An arginine on a strand of the Pseudomonas putida toxin Res, with a serine and a tyrosine just along the chain, marked the site approached by a 77-residue minibinder. The binding verdicts here were computed from predicted structures; nothing was measured.

The target sequence: MILWRISAYADLSGTGGLRVSGRWHQAGRPVVYAATSPPGAMLEVLVHLEIDPEDFPTTMRLLRIELPDTVSQAQLPALQPGWSAQPELTRTLGNRFLDDCSALLLPVPSAIMPSTTNYLFNPRHPQAQSAKIQVEDFTPDSRLF

The starting binder: GPNMTYKEADDFAFEIIDTLFEKRGLDTPEEFLKVLMSKESLIQDIEYKGVKFGDLSDDDQELVKQVMRDIIFNGIQ

A model of the two together, with the target as the first chain:
């Protein structure tokens, strides 16, 4: 199983999640958000950037995260329409996944692209040690901004 | 260029993020990015090791803000 992440940090410690809340977690939990493709990872980054192309970090890295196909996955309950506008709901579900720590991965829908699955990766889960990372430096094409 | 190292800027950036959470309850990427883009007055008086952000050189301020963006993106996506 291959997951993808764009970050200045070339590791899966998820320590940014201790300080910053996302859609699926409240600050105070290590977590890694990952996509199933490099274009998917780039799209998720682009929607959070409110910066000119000159301000894009020149040290951004593309992480290829290889996991055994046998790693544990949790599942979300069925989501109601409008879930993407309900951060308390999505954070409650993600917090529960991270706090329970019963699985390595939680598949989550993208709020940005229909029919697209992203993943939460729990750095505290024992199977996190099975992850292998390959790292590439890249410069995004300037037409993306 | 900046006089501080990336590690020093990283420590300063974490102090700024922690202070914004503690004093103003900010914890989302949108809130932190809004400070960097349009509310820099909120960080001018934040200190790390007795040095205010506003008293840093322009290049050191830019390095600290760049590292803040790196931390913010590491917490999400």
């Amino acid at each position: 199983m291959i997951l993808w992440r764009i970050s200045a940090y070339a590791d899966l410690s998820g320590t940014g999640g201790l300080r910053v809340s996302g859609r699926w977690h409240q600050a105070g939990r290590p977590v890694v958000y990952a996509a199933t493709s490099p274009p998917g990872a780039m799209l998720e980054v682009l929607v959070h950037l409110e910066i000119d192309p000159e301000d894009f970090p020149t040290t951004m890295r593309l992480l290829r995260i290889e996991l055994p196909d046998t790693v544990s996955q949790a599942q979300l309950p069925a989501l109601q329409p409008g879930w993407s506008a309900q951060p308390e709901l999505t954070r409650t579900l993600g917090n529960r996944f991270l706090d329970d720590c019963s699985a390595l991965l939680l598949p989550v829908p993208s709020a940005i692209m229909p029919s697209t699955t992203n993943y939460l990766f729990n750095p505290r889960h024992p199977q996190a040690q099975s992850a292998k990372i390959q790292v590439e430096d890249f410069t995004p094409d300037s037409r993306l901004f | 260029g900046p006089n501080m190292t990336y590690k020093e800027a990283d420590d300063f950036a974490f102090e700024i993020i922690d202070t914004l959470f503690e004093k103003r309850g900010l914890d989302t990427p949108e809130e932190f990015l809004k400070v960097l883009m349009s509310k820099e007055s909120l960080i001018q008086d934040i200190e790390y090791k007795g040095v205010k952000f506003g008293d840093l050189s322009d290049d050191d301020q830019e390095l600290v803000k760049q590292v803040m963006r790196d931390i913010i993106f590491n917490g999400i996506q």

That arginine was target R5, which met the end of the binder's fourth helix together with target S7 and Y9. The binder's first helix lay against target R19, the following loop touched target S21, and the second helix reached target V20 and E50. Each candidate was made from the best design so far, the reference, and compared with it. All mutations were in the binder.

Once E30→K + N74→D was introduced, the starting design became a weaker binder in the prediction. Binder N74 had hydrogen-bonded to target R5 and S7 and rested on target Y9, while binder E30 had only grazed target H48. The candidate could not be placed reliably on the target, so there were no new contacts to interpret, and neither mutation could be blamed alone.

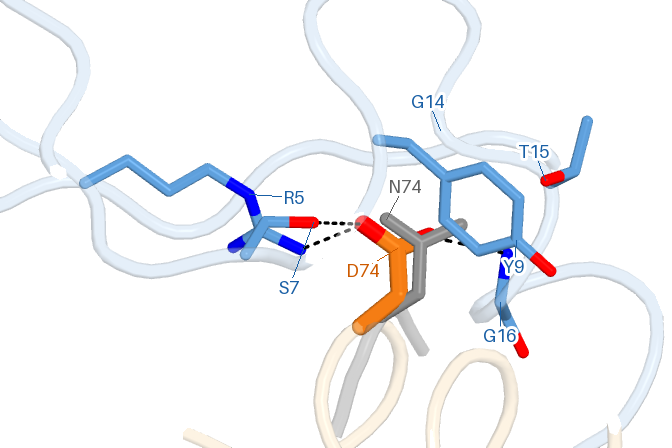
N74→D beside target R5, S7 and Y9, with the old side chain in gray, the new one in orange and target residues in blue. Throughout, dashed lines are the polar contacts of just the one model drawn; only those that persist from model to model count as bonds in the text.

With Q66→M + D70→V + Q77→M included, the binder was expected to track the reference closely. In the fourth helix, M66 settled against target P57, and V70 met target M60 where the aspartate had lain on target A8 and Y9. The binder's terminal residue gave up a hydrogen bond to the backbone of target I6 and lay against target Y33, A34, A35 and E44. The whole pose shifted, apparently exchanging one set of contacts for a comparable one, and the start remained the reference.

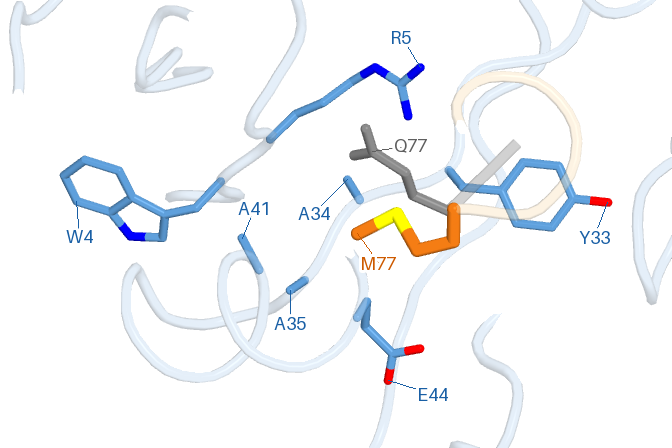
Q77→M with target Y33, A34, A35 and E44.

M37→R, when placed in the reference, shifted predicted binding slightly for the better. The methionine, in the second helix, had leaned on target E50 without being able to answer its charge. Arginine preserved that contact and added salt bridges to target E50 and D55, a plausible source of the small gain. R37 was carried forward.

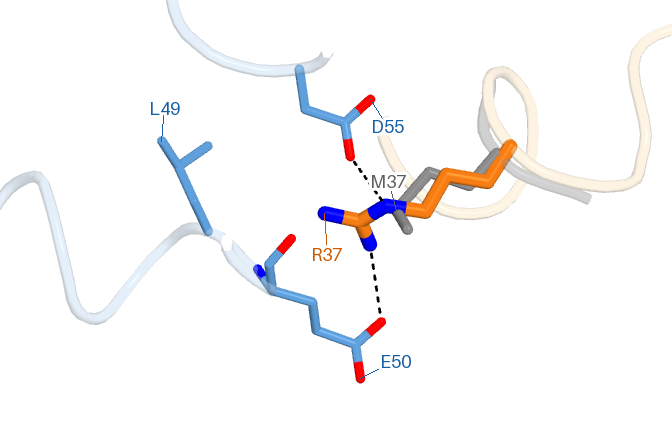
M37→R with target L49, E50 and D55.

The computed outcome of N74→D + G75→V was a more stable complex. Binder D74 retained the backbone hydrogen bond to target R5 and the bond to target S7, and added a salt bridge with that arginine and a hydrogen bond to the backbone of target G16. Next door, valine fitted against target G16, V20 and H25, which glycine had scarcely reached. Charge pairing and better filling could both have helped, but N74→D had also appeared in a weaker candidate and could not take the credit alone. Both mutations joined the reference.

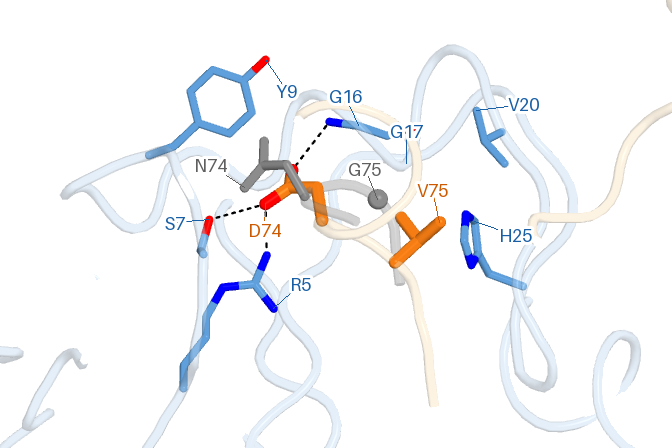
N74→D + G75→V with target R5, S7, G16, V20 and H25.

Once R37→D was introduced, the design became a weaker binder in the model. The arginine had formed a salt bridge with target E50 and a hydrogen bond to the backbone of target H48; the short aspartate hardly reached target E50 or I51. With methionine, arginine and aspartate each compared through single mutations, the likely reading was that this acidic patch preferred a long, positive side chain. R37 stayed.

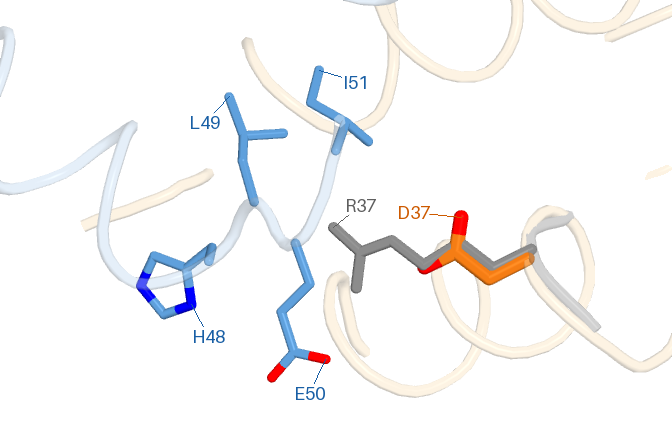
R37→D with target H48, E50 and I51.

As long as it carried V67→A, the binder was predicted to underperform the reference. Both side chains, in the fourth helix, only brushed target Y9, so direct contacts did not explain the loss. The valine may have supported the binder's own fold, and it was retained.

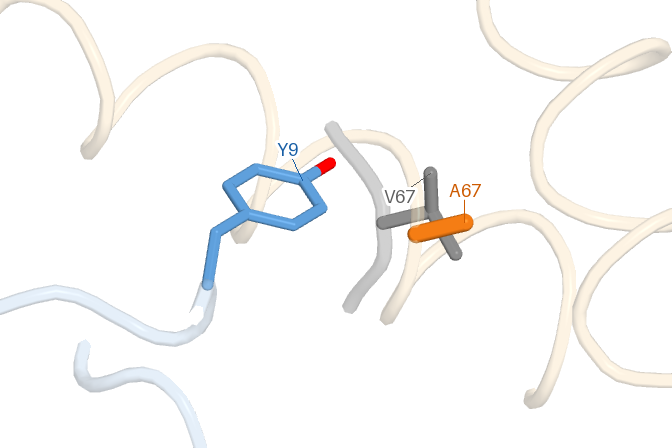
V67→A with target Y9.

F73→L, placed in the reference, left modelled binding about where it was. The phenylalanine, also in the fourth helix, had covered target V45, L49 and M60, whereas leucine lay on target V45 and P57. This nonpolar surface seemed to accept either an aromatic or an aliphatic partner. The reference kept F73.

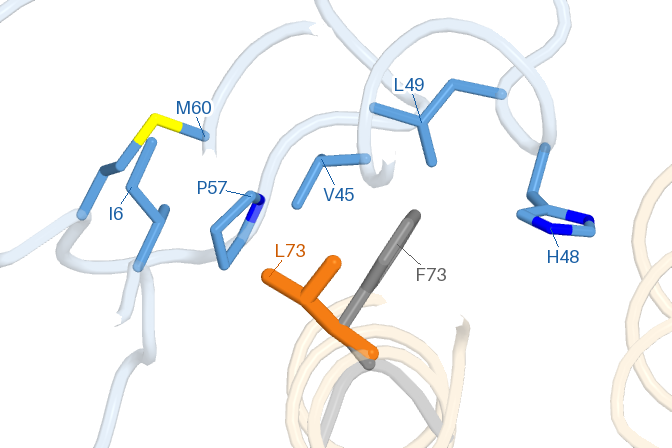
F73→L with target V45, L49, P57 and M60.

The predicted effect of D10→K + F14→I + F21→K was to stabilize the complex. All three sat in the first helix. Binder K10 remained at the margin near target Y9, and binder I14 took over the phenylalanine's contact with target R19. Binder position 21, previously without a lasting contact, now laid a lysine along target R19 and hydrogen-bonded to its backbone. Lysine can do both, having a hydrocarbon stem and a donor at its tip, although the gain could not be assigned to one mutation. All three were carried forward.

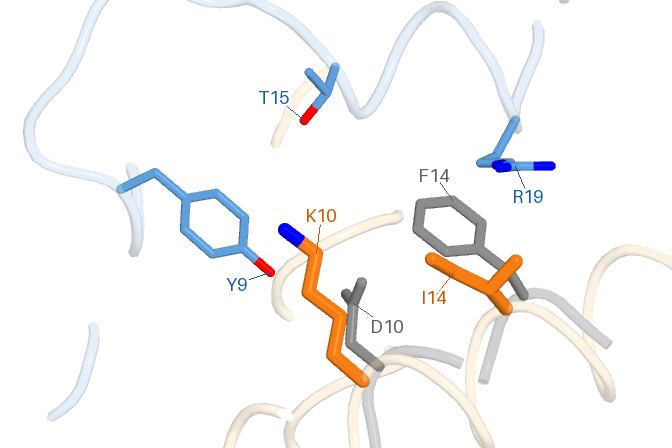
F14→I and D10→K with target Y9, T15 and R19.

Once I17→L + T28→E + I76→L was introduced, predicted binding became neither tighter nor weaker. In the loop after the first helix, binder E28 formed a salt bridge with target R91, but its neighbour D27 lost its backbone hydrogen bond to target S21, perhaps cancelling any benefit. The leucines behaved much like the isoleucines, with L17 skimming target R19 and L76 resting on target H48. None was adopted.

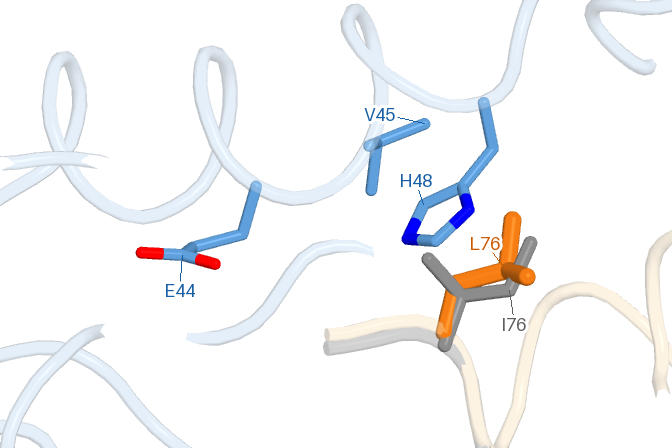
I76→L with target E44, V45 and H48.

With K21→A + E40→L + D55→E included, the binder was computed to keep pace with the reference. Binder positions 40 and 55 had no persistent contact before or after. Alanine gave up both of the lysine's interactions with target R19, while binder I17 moved onto that arginine. This suggested that K21 was dispensable, at least in this combination. The reference was unchanged.

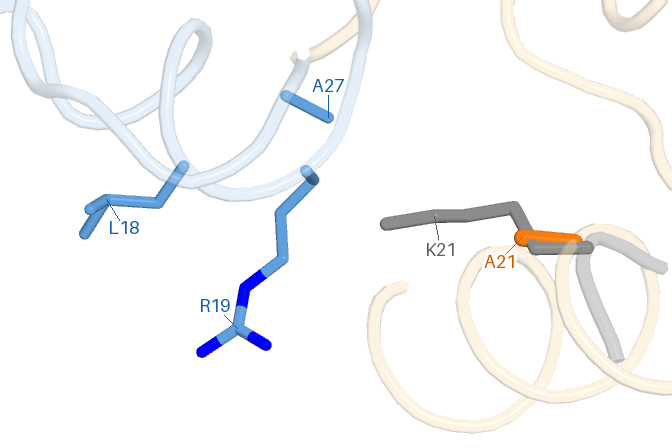
K21→A with target L18, R19 and A27.

D74→W + Q77→K, when placed in the reference, shifted predicted binding sharply for the worse. Tryptophan still found plenty to touch, including target Y9, G14 and G16, but forfeited the salt bridge to target R5 and the hydrogen bond to target S7. At the binder's terminus, lysine lost the glutamine's hydrogen bond to target N118 and brought a positive charge close to target R23. Either the lost pairing or the new repulsion could have been costly, and the pair was dropped.

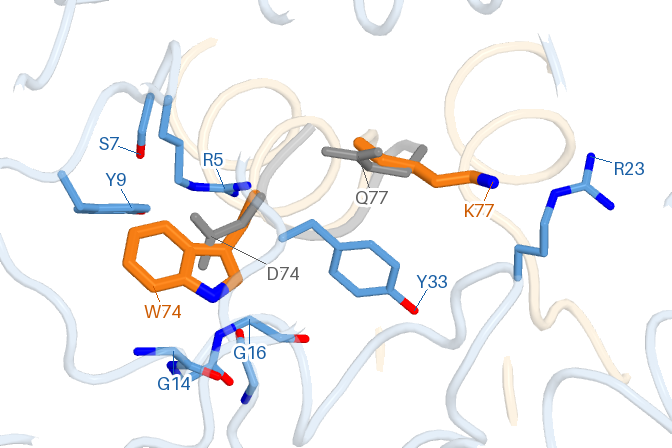
D74→W + Q77→K with target R5, S7, Y9, R23 and Y33.

The modelled outcome of D27→F + D59→E was a greatly destabilized complex. Binder D27 had held target S21 through both backbone and side chain and formed a salt bridge with target R91. Phenylalanine preserved only the backbone bond. Since binder position 59 had no steady contact in either form, the loop mutation was the likelier cause. Neither was kept.

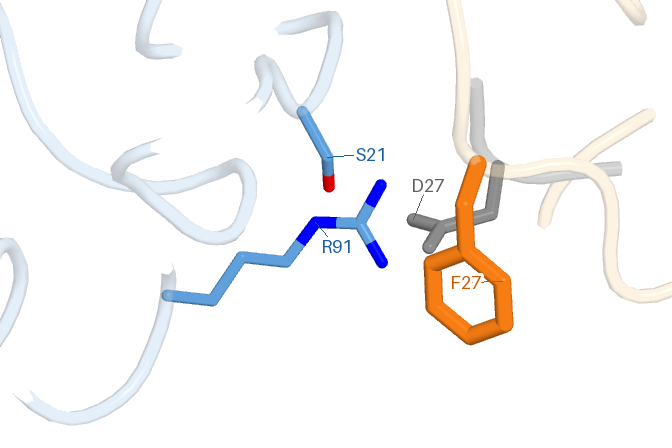
D27→F with target S21 and R91.

Once D27→S + K39→D + I71→M was introduced, the design became a weaker predicted binder and was set aside. Serine, although small and polar, likewise kept only the backbone bond to target S21. Binder M71 gained a contact with target R19, and binder position 39 stayed out of the interface. The result again pointed to the carboxylate of D27, without isolating it.

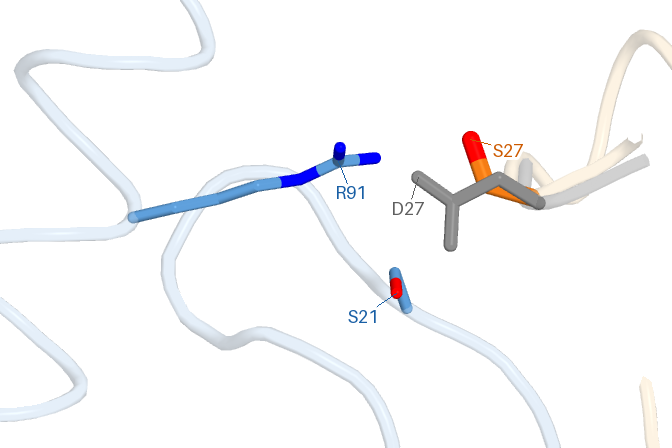
D27→S with target S21 and R91.

As long as I17→W + P29→T + D74→M was included, the binder was expected to fall far short of the reference. No dependable pose emerged, so only the old contacts could be read. The mutations removed the proline resting on target V20 and the aspartate paired with target R5, and put a bulky ring near target R19. Any of these might have contributed, and none was retained.

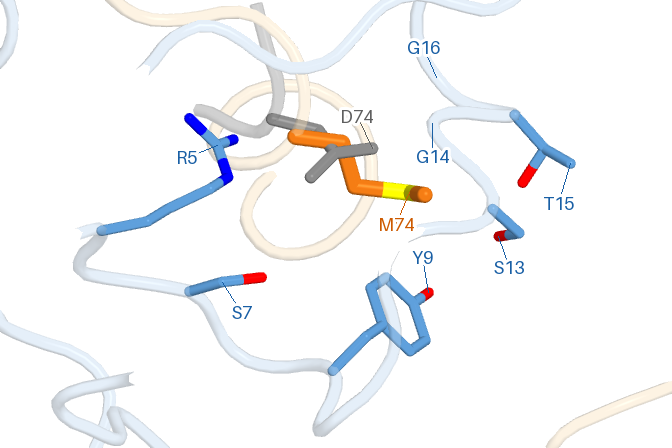
D74→M with target R5, S7, Y9 and G16.

D27→W + P29→I + D74→E, placed in the reference, shifted computed binding unfavorably. Glutamate preserved the interactions with target R5 and S7 but missed the backbone hydrogen bond to target G16. Tryptophan reached target A27 while losing the side-chain bonds to target S21 and R91, and isoleucine lay on target H48 where proline had met target V20. Keeping an acid at binder position 74 was thus not enough in this combination, and the reference stood.

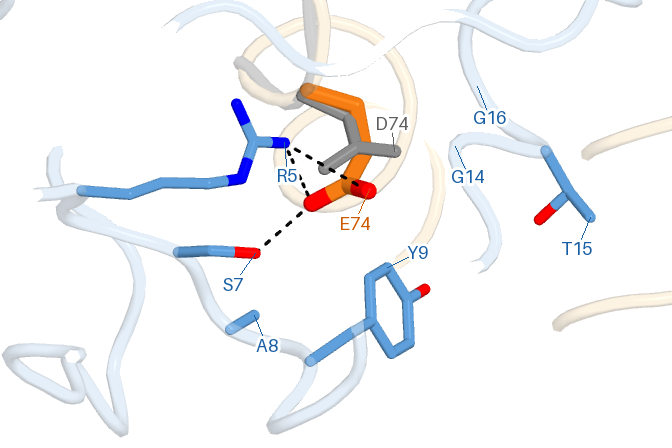
D74→E with target R5, S7, Y9 and G16.

The predicted outcome of Q77→D was probably a less stable complex. The glutamine had lain against target Y33, E44 and N118, hydrogen-bonding to the last. Aspartate gained a salt bridge with target R23, but lost that hydrogen bond and sat near the like charge of target E44. With both signs of charge nearby, a neutral residue seemed the easier fit, consistent with the earlier methionine and lysine candidates. Q77 stayed.

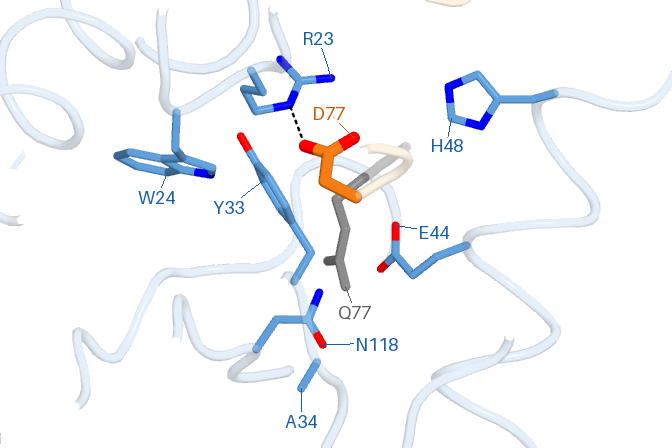
Q77→D with target R23, Y33, E44 and N118.

Once K10→E + F32→I + V75→W was introduced, the design became a much weaker binder in the prediction. Binder E10 gained a hydrogen bond to target Y9, but binder I32 largely withdrew from target V20. Tryptophan contacted target G16, R19 and V20 and no longer met target H25 as valine had. Too much bulk at one position and too little at the other may have spoiled the fit around target V20. The candidate was not kept.

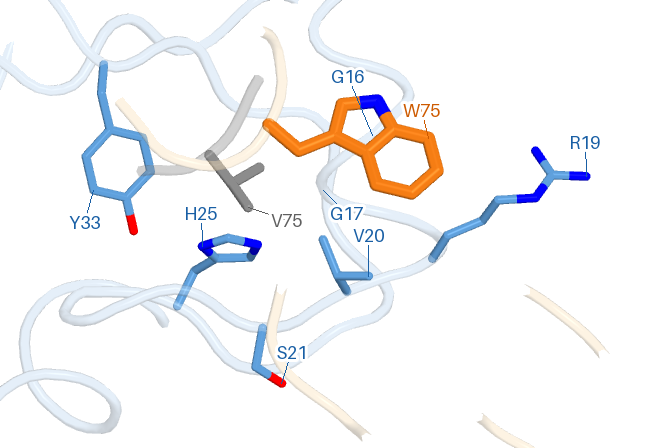
V75→W with target G16, R19, V20 and H25.

With K21→E + T28→E + K52→L included, the binder was predicted to trail the reference. Binder E21 lost the lysine's hold on target R19, and binder L52 made no lasting contact. This time binder E28 formed no salt bridge with target R91, yet the backbone bond between binder D27 and target S21 again disappeared. Binder E30 also came close to the like charge of target E50. Positions 21 and 28 had each been changed before without a net penalty, so the cause remained uncertain.

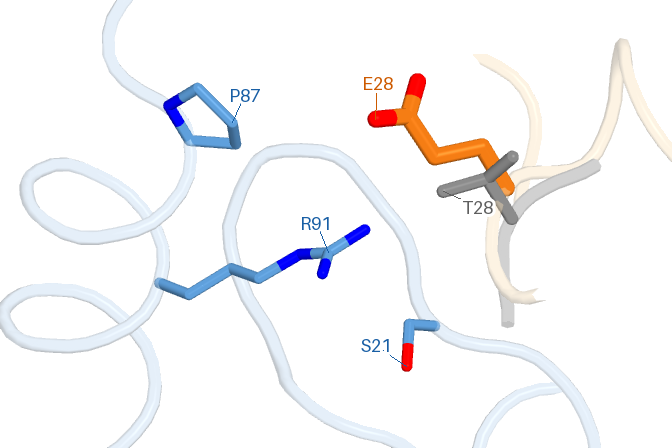
T28→E with target S21, P87 and R91.

The best design of the series carried D10→K + F14→I + F21→K + M37→R + N74→D + G75→V, and its predicted binding was far better than that of the start.

Its sequence: GPNMTYKEAKDFAIEIIDTLKEKRGLDTPEEFLKVLRSKESLIQDIEYKGVKFGDLSDDDQELVKQVMRDIIFDVIQ

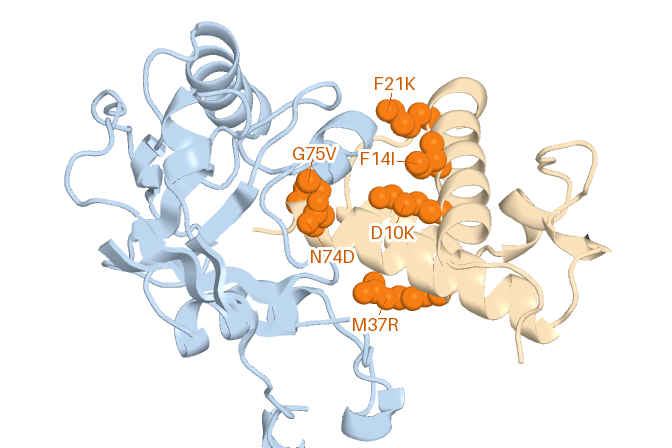
The whole final complex, with the target in pale blue, the binder in pale orange and side chains that differ from the start as orange spheres.

Overall, the predictions favored a binder with two well-placed aspartates: D74, engaging target R5, S7 and the G16 backbone, and D27, engaging target S21 and R91. Every candidate that replaced either fared worse, though always alongside other mutations. Single mutations gave cleaner support for a long, positive side chain at binder position 37, facing target E50, for valine over alanine at 67 and, more tentatively, for a neutral residue at 77.

Around these polar contacts, the favored designs had a compact nonpolar residue at binder position 75, with binder P29 and F32 joining it on target V20, and either phenylalanine or leucine served at 73 near target V45. Binder I14, D18 and K21 surrounded target R19, though the lysine appeared replaceable. The changes to avoid, by these predictions, were an acid facing target E50, a charged side chain between target R23 and E44, and large aromatic rings at binder positions 27, 74 and 75.